# Nanobody swaps on a helical surface of a DUF3263 protein

The nanobody covers a mostly helical surface of a DUF3263 domain-containing protein from Nocardioidaceae. Valine, methionine and leucine side chains form a nonpolar patch there, accompanied by two arginines and a glutamate.

Target sequence: MLSVRDHMTLRLASAHYRYPARREADVHELLAMSPTLFWRHVHTLLDSPAALAAYPREVNRLRRLREQRRGARRAT

Starting nanobody (VHH): QVQLVESGGGLVQPGGSLRLSCAASGFTLSDYVMNWYRQVPGQGLEWVTSIGRGGTTLYADSVKGRFTVSRDNPKSTVSLQMNSLKPEDTGVYYCMAMGTSPGGSDHWGQGTQVTVSS

Predicted complex (target, then binder):
Amino acid sequence: MLSVRDHMTLRLASAHYRYPARREADVHELLAMSPTLFWRHVHTLLDSPAALAAYPREVNRLRRLREQRRGARRAT
Amino acid sequence: QVQLVESGGGLVQPGGSLRLSCAASGFTLSDYVMNWYRQVPGQGLEWVTSIGRGGTTLYADSVKGRFTVSRDNPKSTVSLQMNSLKPEDTGVYYCMAMGTSPGGSDHWGQGTQVTVSS
Repeated sequence: MLSVRDHMTLRLASAHYRYPARREADVHELLAMSPTLFWRHVHTLLDSPAALAAYPREVNRLRRLREQRRGARRAT
Repeated sequence: QVQLVESGGGLVQPGGSLRLSCAASGFTLSDYVMNWYRQVPGQGLEWVTSIGRGGTTLYADSVKGRFTVSRDNPKSTVSLQMNSLKPEDTGVYYCMAMGTSPGGSDHWGQGTQVTVSS
């Protein structure tokens, strides 16, 4: 089951932001998280079945982005 | 004494409206992210909406466009305007203050019943 913080995290991570600093400001206001802690929490949630069930489009997109970064690291 | 007291629940017909209120005492409301949850019969607790200390709002997809959360820090209250109510919105609605400041604890109200039925 997703907590309030988990719902907020997934919605903030998946929302369109023209400027990353605006997402960081919203994350600070709603979650009191640094950008580093926030993205660590996002990546933890991407492995959660509850998160996939609640936000299938968003989680699948964020998983694809994560795999692209992992593939890039292996290539170097 | 920290206390959250919800009010404004009741019986309403489908398509109707209710305005819930959450009155806080014993703590500084402006330091908290405020939340509404609901307990639907036969289901677990469902997150409904949140409002940040600066007024940024988030809504569950099931209520977006129909519900509006607001806060009045000088009056130490949070409100939930519920429009276009459906039978699926029936449940006990809880106000919750989420501690994001140093050492803060979460505080829960006792809940108010909302029943949407003809």

Residues are numbered sequentially along each chain, not by an antibody scheme. All structures and binding effects described here are computed, and however plausible, none has been measured.

In the starting design, the binder's CDR1 and framework residues Asn35, Tyr37 and Trp47 gather around target Val4. The CDR2 loop hydrogen-bonds to target Glu29, while binder Asp61 and Asp106 form salt bridges with target Arg11 and Arg5, respectively.

## The nonpolar patch and its arginines

The first variant, N35D+L58F, is predicted to destabilize the complex greatly. Originally, binder Asn35 touches target Val4, and Leu58 in CDR2 lies against target Met8, Arg11 and Leu30. The variant has no reliable docked structure. A charge beside Val4 may be costly, but this pair cannot separate the two swaps, and neither is kept.

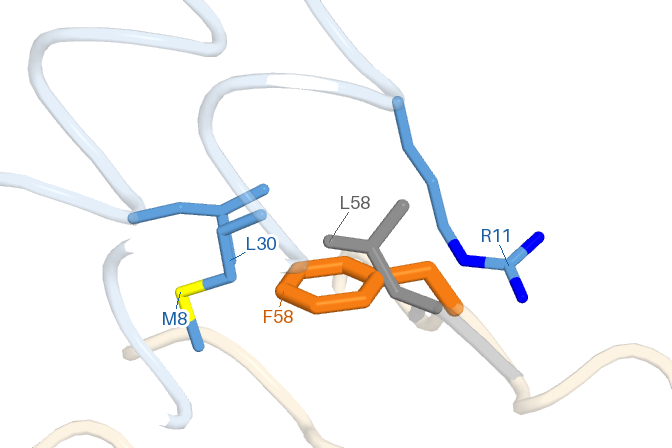
L58F, with the variant laid onto the earlier pose near target Met8, Arg11 and Leu30, shows the old side chain in gray, the new one in orange and target residues in blue. These views use one predicted model apiece and draw its polar contacts as dashes; a bond that most other predictions lack is treated as absent in the text.

For D106P in CDR3, the predicted effect is neutral. Proline gives up the salt bridge to target Arg5 and finds no lasting partner, while binder Thr100 gains contact with target Ala32. Either the bridge contributes little or the new contact offsets its loss. Asp106 stays.

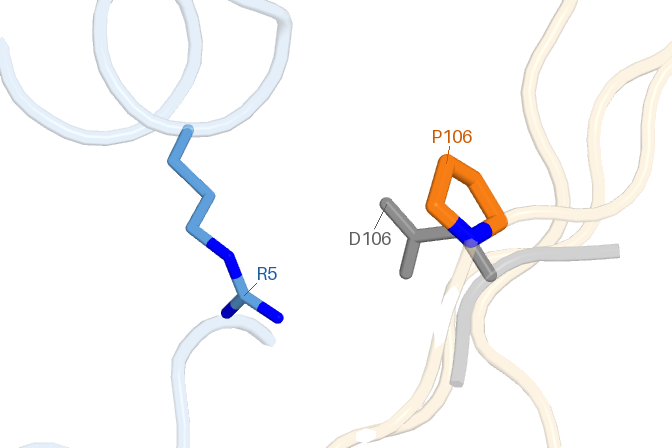
D106P is shown with target Arg5.

## The loops around target Glu29 and Leu30

T56S in CDR2 leaves predicted binding about the same. Binder Thr56 hydrogen-bonds to target Glu29 through both backbone and side chain and touches Leu30. Serine instead hydrogen-bonds to target Asp26 and rests against Asp26 and Glu29, while some packing on target Val4, His7 and Met8 is lost elsewhere. The changes appear to balance, and the swap is not retained.

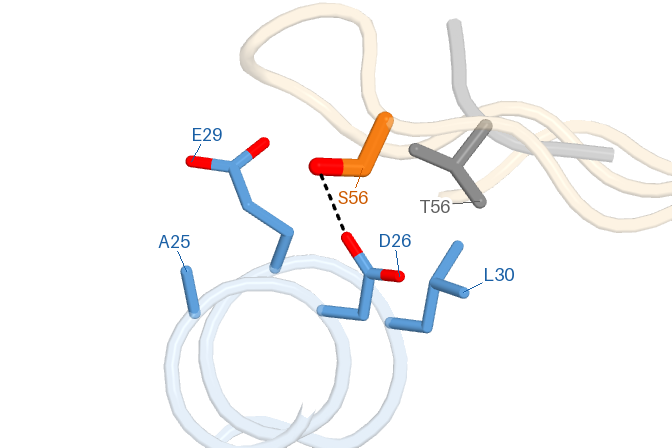
T56S is shown with target Ala25, Asp26, Glu29 and Leu30.

The variant G54R+T100L is predicted to bind more tightly than the starting design. In CDR2, Arg54 keeps glycine's backbone hydrogen bond to target Glu29 and adds packing against that residue. In CDR3, Thr100 only grazes target Leu30 and Ala32, whereas leucine settles against Leu31 and Ala32. Target Arg11 loses contact with binder Leu58 but is also relieved of the nearby positive charge of binder Lys64. Greater nonpolar burial and a positive side chain near a glutamate could both help, although neither swap is tested alone. The pair becomes the best design so far.

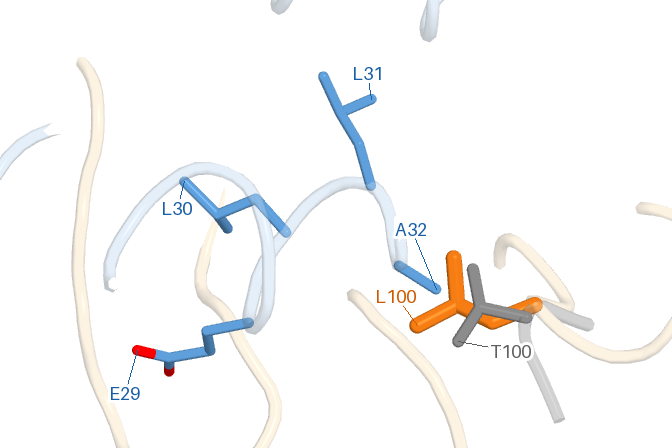
T100L is shown with target Glu29, Leu30, Leu31 and Ala32.

Adding V33E+G55A is computed to be highly unfavorable. Beforehand, Val33 in CDR1 rests on target Leu30, and the backbone of Gly55 in CDR2 bonds to target Glu29. Afterward, the binder cannot be placed with confidence. Glutamate may put a charge against a nonpolar surface, or alanine may strain a turn that needs glycine's flexibility. Both are discarded.

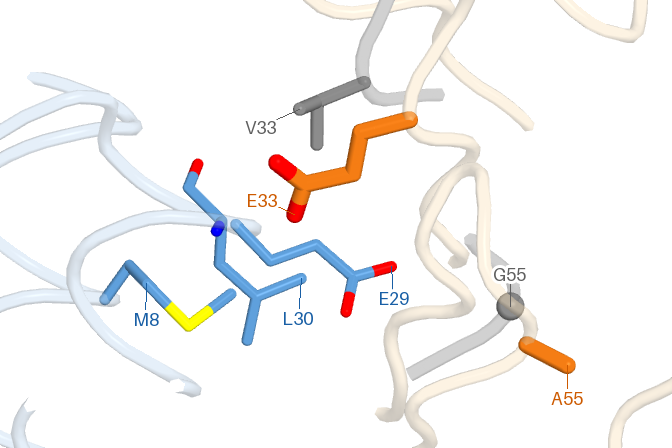
V33E+G55A is shown with target Met8, Glu29 and Leu30.

The CDR2 swap S50E has a large negative predicted effect. Binder Ser50 lies just within reach of target Met8, and the glutamate variant yields no dependable binding geometry. A longer, charged side chain probably lacks both room and a polar partner there, so serine remains.

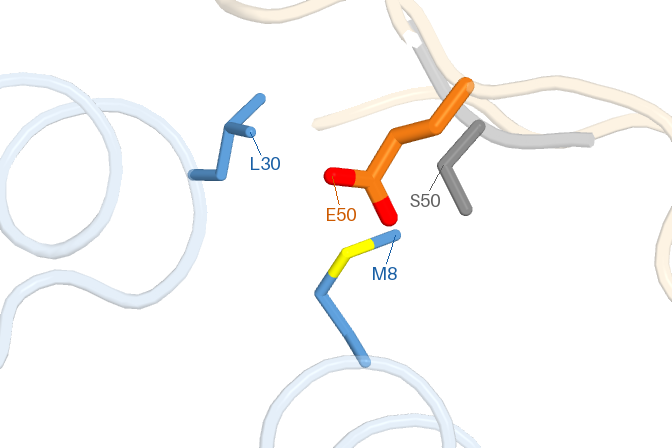
S50E is shown with target Met8 and Leu30.

R54P is far inferior by the score to the best design so far. Proline still touches target Glu29, but the hydrogen bonds to that residue from binder positions 53 through 56 disappear, with only a contact between binder Thr56 and target Asp26 in return. Proline has no backbone NH and restricts the chain's angles, which likely disturbs the whole loop. Arg54 is retained.

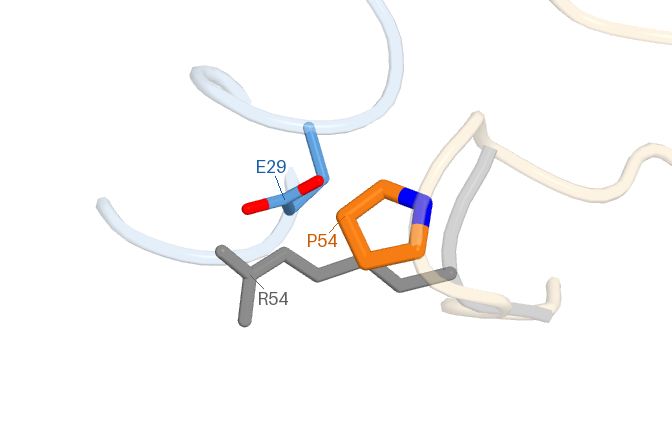
R54P is shown with target Glu29.

## The face around target Met8 and the CDR3 edge

On its own, L58F is predicted to stabilize the complex. In the best design so far, binder Leu58 contacts target Met8, Leu12 and Leu30. Phenylalanine keeps these and also reaches Arg11 and Ala15, suggesting that its broad ring fills this largely nonpolar site more completely. Among other shifts, binder Trp47 gains contact with target Met8, while binder Tyr37 loses its packing on target Val4.

Phe58 is carried forward. The result points to N35D as the likely liability in the first variant, although the two backgrounds differ.

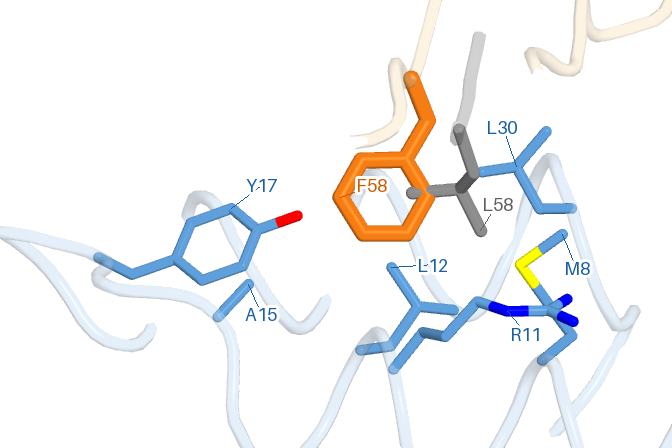
L58F is shown with target Met8, Arg11, Leu12, Ala15, Tyr17 and Leu30.

With G104D in CDR3, computed binding is essentially unchanged. Neither glycine nor aspartate holds a steady contact with the target, so the added charge seems to have little to act on. Gly104 stays.

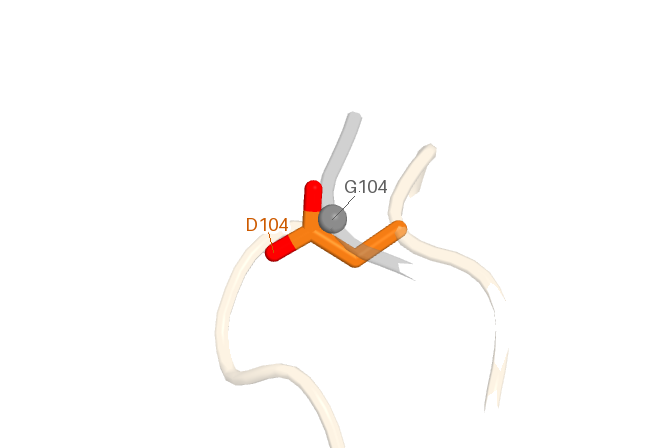
G104D is shown with no target residue close enough to be drawn.

The V33M variant is predicted to bind much more weakly. Binder Val33 sits against target Leu30, but with methionine no trustworthy arrangement of the complex emerges. Since methionine is also nonpolar, its length or shape is the more likely problem. The swap is dropped.

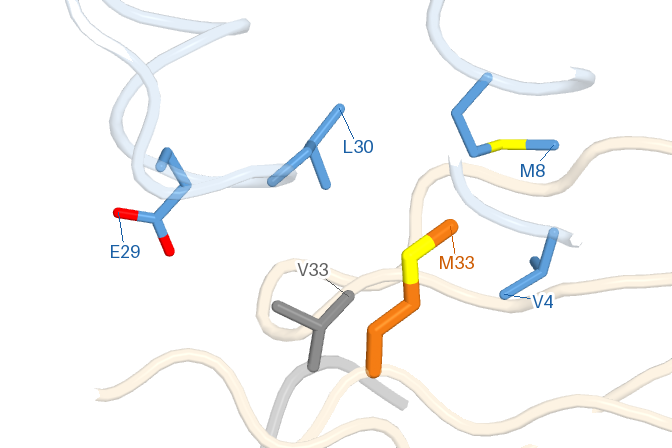
V33M is shown with target Val4, Met8, Glu29 and Leu30.

For F58Y, the predicted effect is strongly negative. Binder Phe58 nestles among target Met8, Arg11, Leu12, Ala15 and Leu30, whereas the tyrosine variant cannot be docked reliably. The only addition is a hydroxyl, which may crowd the site or become buried without a hydrogen-bond partner. Phenylalanine is kept.

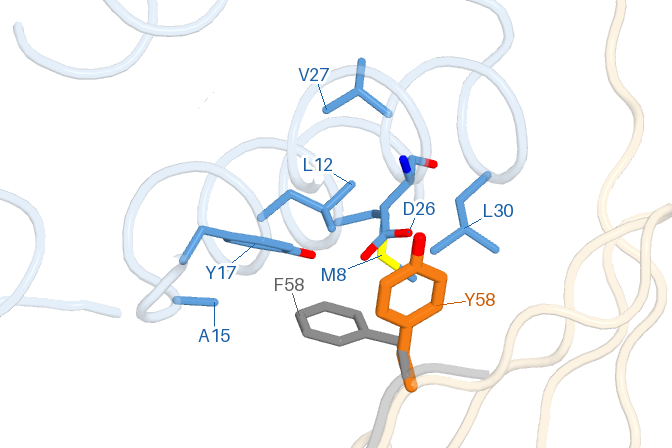
F58Y, with the variant laid onto the earlier pose, is shown with target Met8, Leu12, Ala15, Tyr17, Asp26, Val27 and Leu30.

V33I is computed to be very unfavorable. Isoleucine keeps valine's contact with target Leu30 and adds Leu31, which binder Leu100 no longer touches. Elsewhere, binder Arg54 gains a salt bridge to target Glu29, and binder Tyr37 and Trp108 gain packing on target Val4. These contacts do not readily explain so large a penalty, though displacement of Leu100 may contribute. Val33 remains.

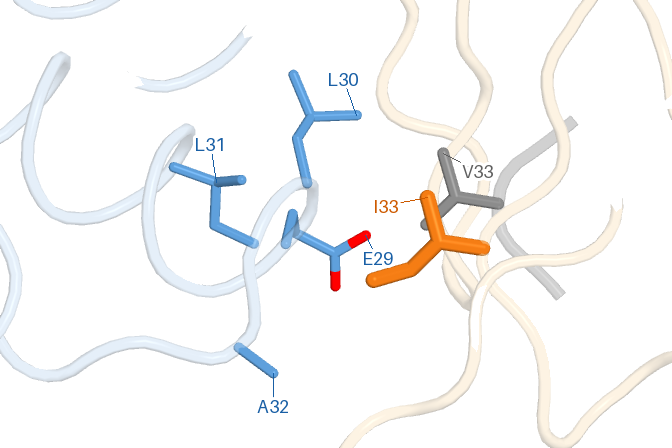
V33I is shown with target Glu29, Leu30, Leu31 and Ala32.

## The charged borders at target Asp26, Glu29 and Arg5

T56V is superior by the score and becomes the best design so far. Valine replaces threonine's hydroxyl with a methyl group, losing the side-chain hydrogen bond to target Glu29. It preserves the backbone bond and packing with that residue and adds contact with target Asp26. Together with the neutral serine variant, this suggests that packing matters more here than the hydroxyl's bond. Even acidic residues offer methylene groups for a nonpolar neighbor to lean on.

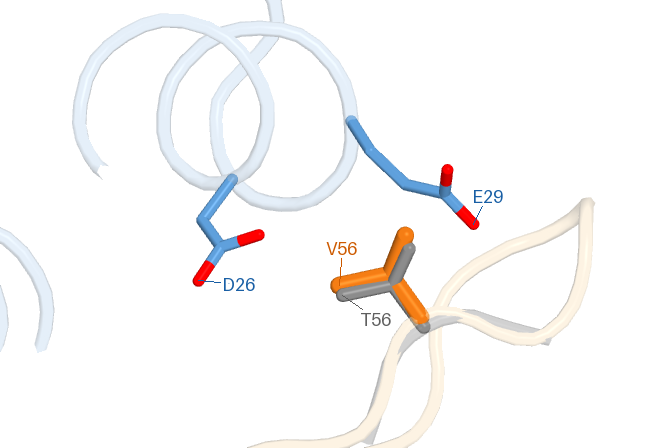
T56V is shown with target Asp26 and Glu29.

The CDR2 pair G52L+R53N is predicted to destabilize the complex severely. Binder Gly52 lightly brushes target Glu29 and Leu30, and binder Arg53 makes a backbone hydrogen bond with Glu29. With both replaced, the binder's placement becomes uncertain. Leucine may be too bulky for this close approach, but the loss of arginine could also matter. Neither swap is adopted.

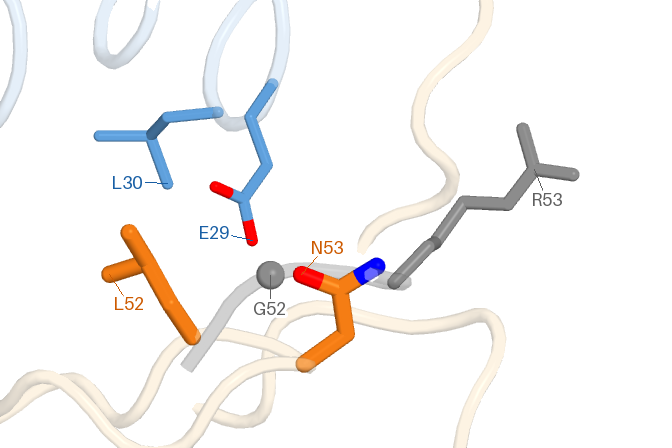
G52L+R53N is shown with target Glu29 and Leu30.

Tried again with Val56 in place, G104D makes no appreciable difference to predicted binding. Glycine and aspartate each only skim target Arg5, and no salt bridge forms despite the opposite charges of aspartate and arginine. The design keeps glycine.

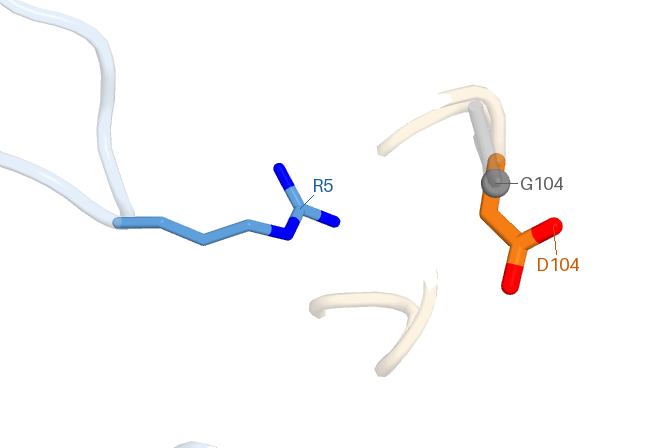
G104D is shown with target Arg5.

With G52K, the nanobody is predicted to bind far more weakly. Glycine's slight contact with target Glu29 and Leu30 gives way to a model with no well-defined binding position, and the swap is rejected. Although lysine could in principle pair with Glu29, this position probably needs glycine's small size or backbone freedom, which would also fit the leucine-containing variant.

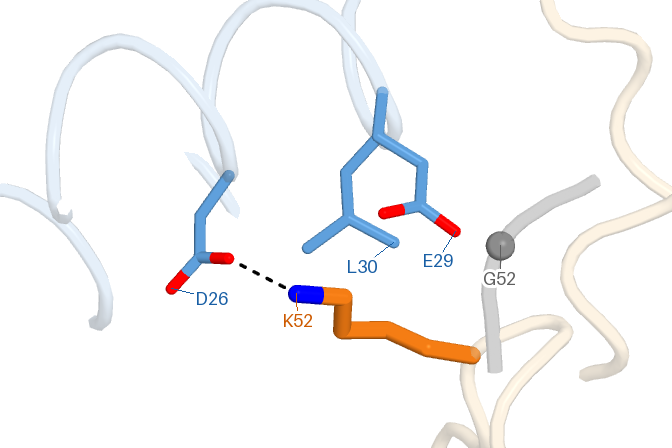
G52K is shown with target Asp26, Glu29 and Leu30.

## The whole interface

The overall best design carries G54R+T56V+L58F+T100L. It is predicted to bind much more tightly than the starting nanobody, with a confidently modelled interface.

Final sequence: QVQLVESGGGLVQPGGSLRLSCAASGFTLSDYVMNWYRQVPGQGLEWVTSIGRRGVTFYADSVKGRFTVSRDNPKSTVSLQMNSLKPEDTGVYYCMAMGLSPGGSDHWGQGTQVTVSS

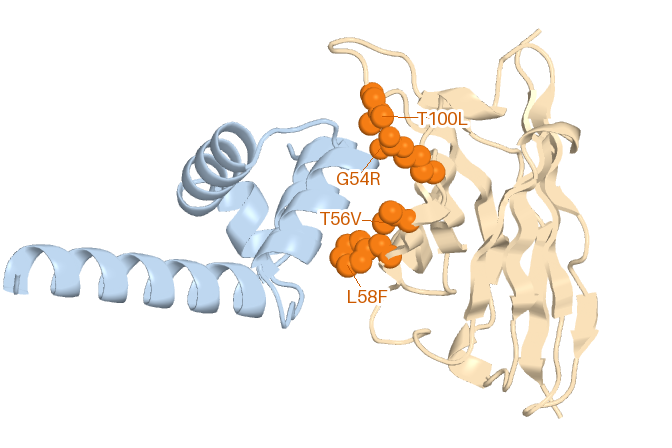
The final complex is shown with the target in pale blue, the binder in pale orange and the side chains that differ from the start as orange spheres.

The predictions favor a binder that covers the target's nonpolar patch while holding target Glu29 through backbone hydrogen bonds from binder positions 53 through 56. They prefer phenylalanine at binder position 58, against target Met8, Leu12, Ala15 and Leu30, and compact valines at positions 33 and 56. Binder Arg54 and Leu100 are favored as a pair, the former by target Glu29 and the latter against target Leu31 and Ala32. Binder Trp47, Met96, Met98 and Gly99 cover the area around target Val4, Arg5, Met8 and Arg11, but their alternatives are untested. Positions 104 and 106 tolerate the swaps tried without predicted gain.

The predictions disfavor proline at binder position 54, tyrosine at 58, side chains larger than valine at 33, and long or charged replacements for Ser50 and Gly52. Aspartate at 35 is also suspect, though it is never tested alone.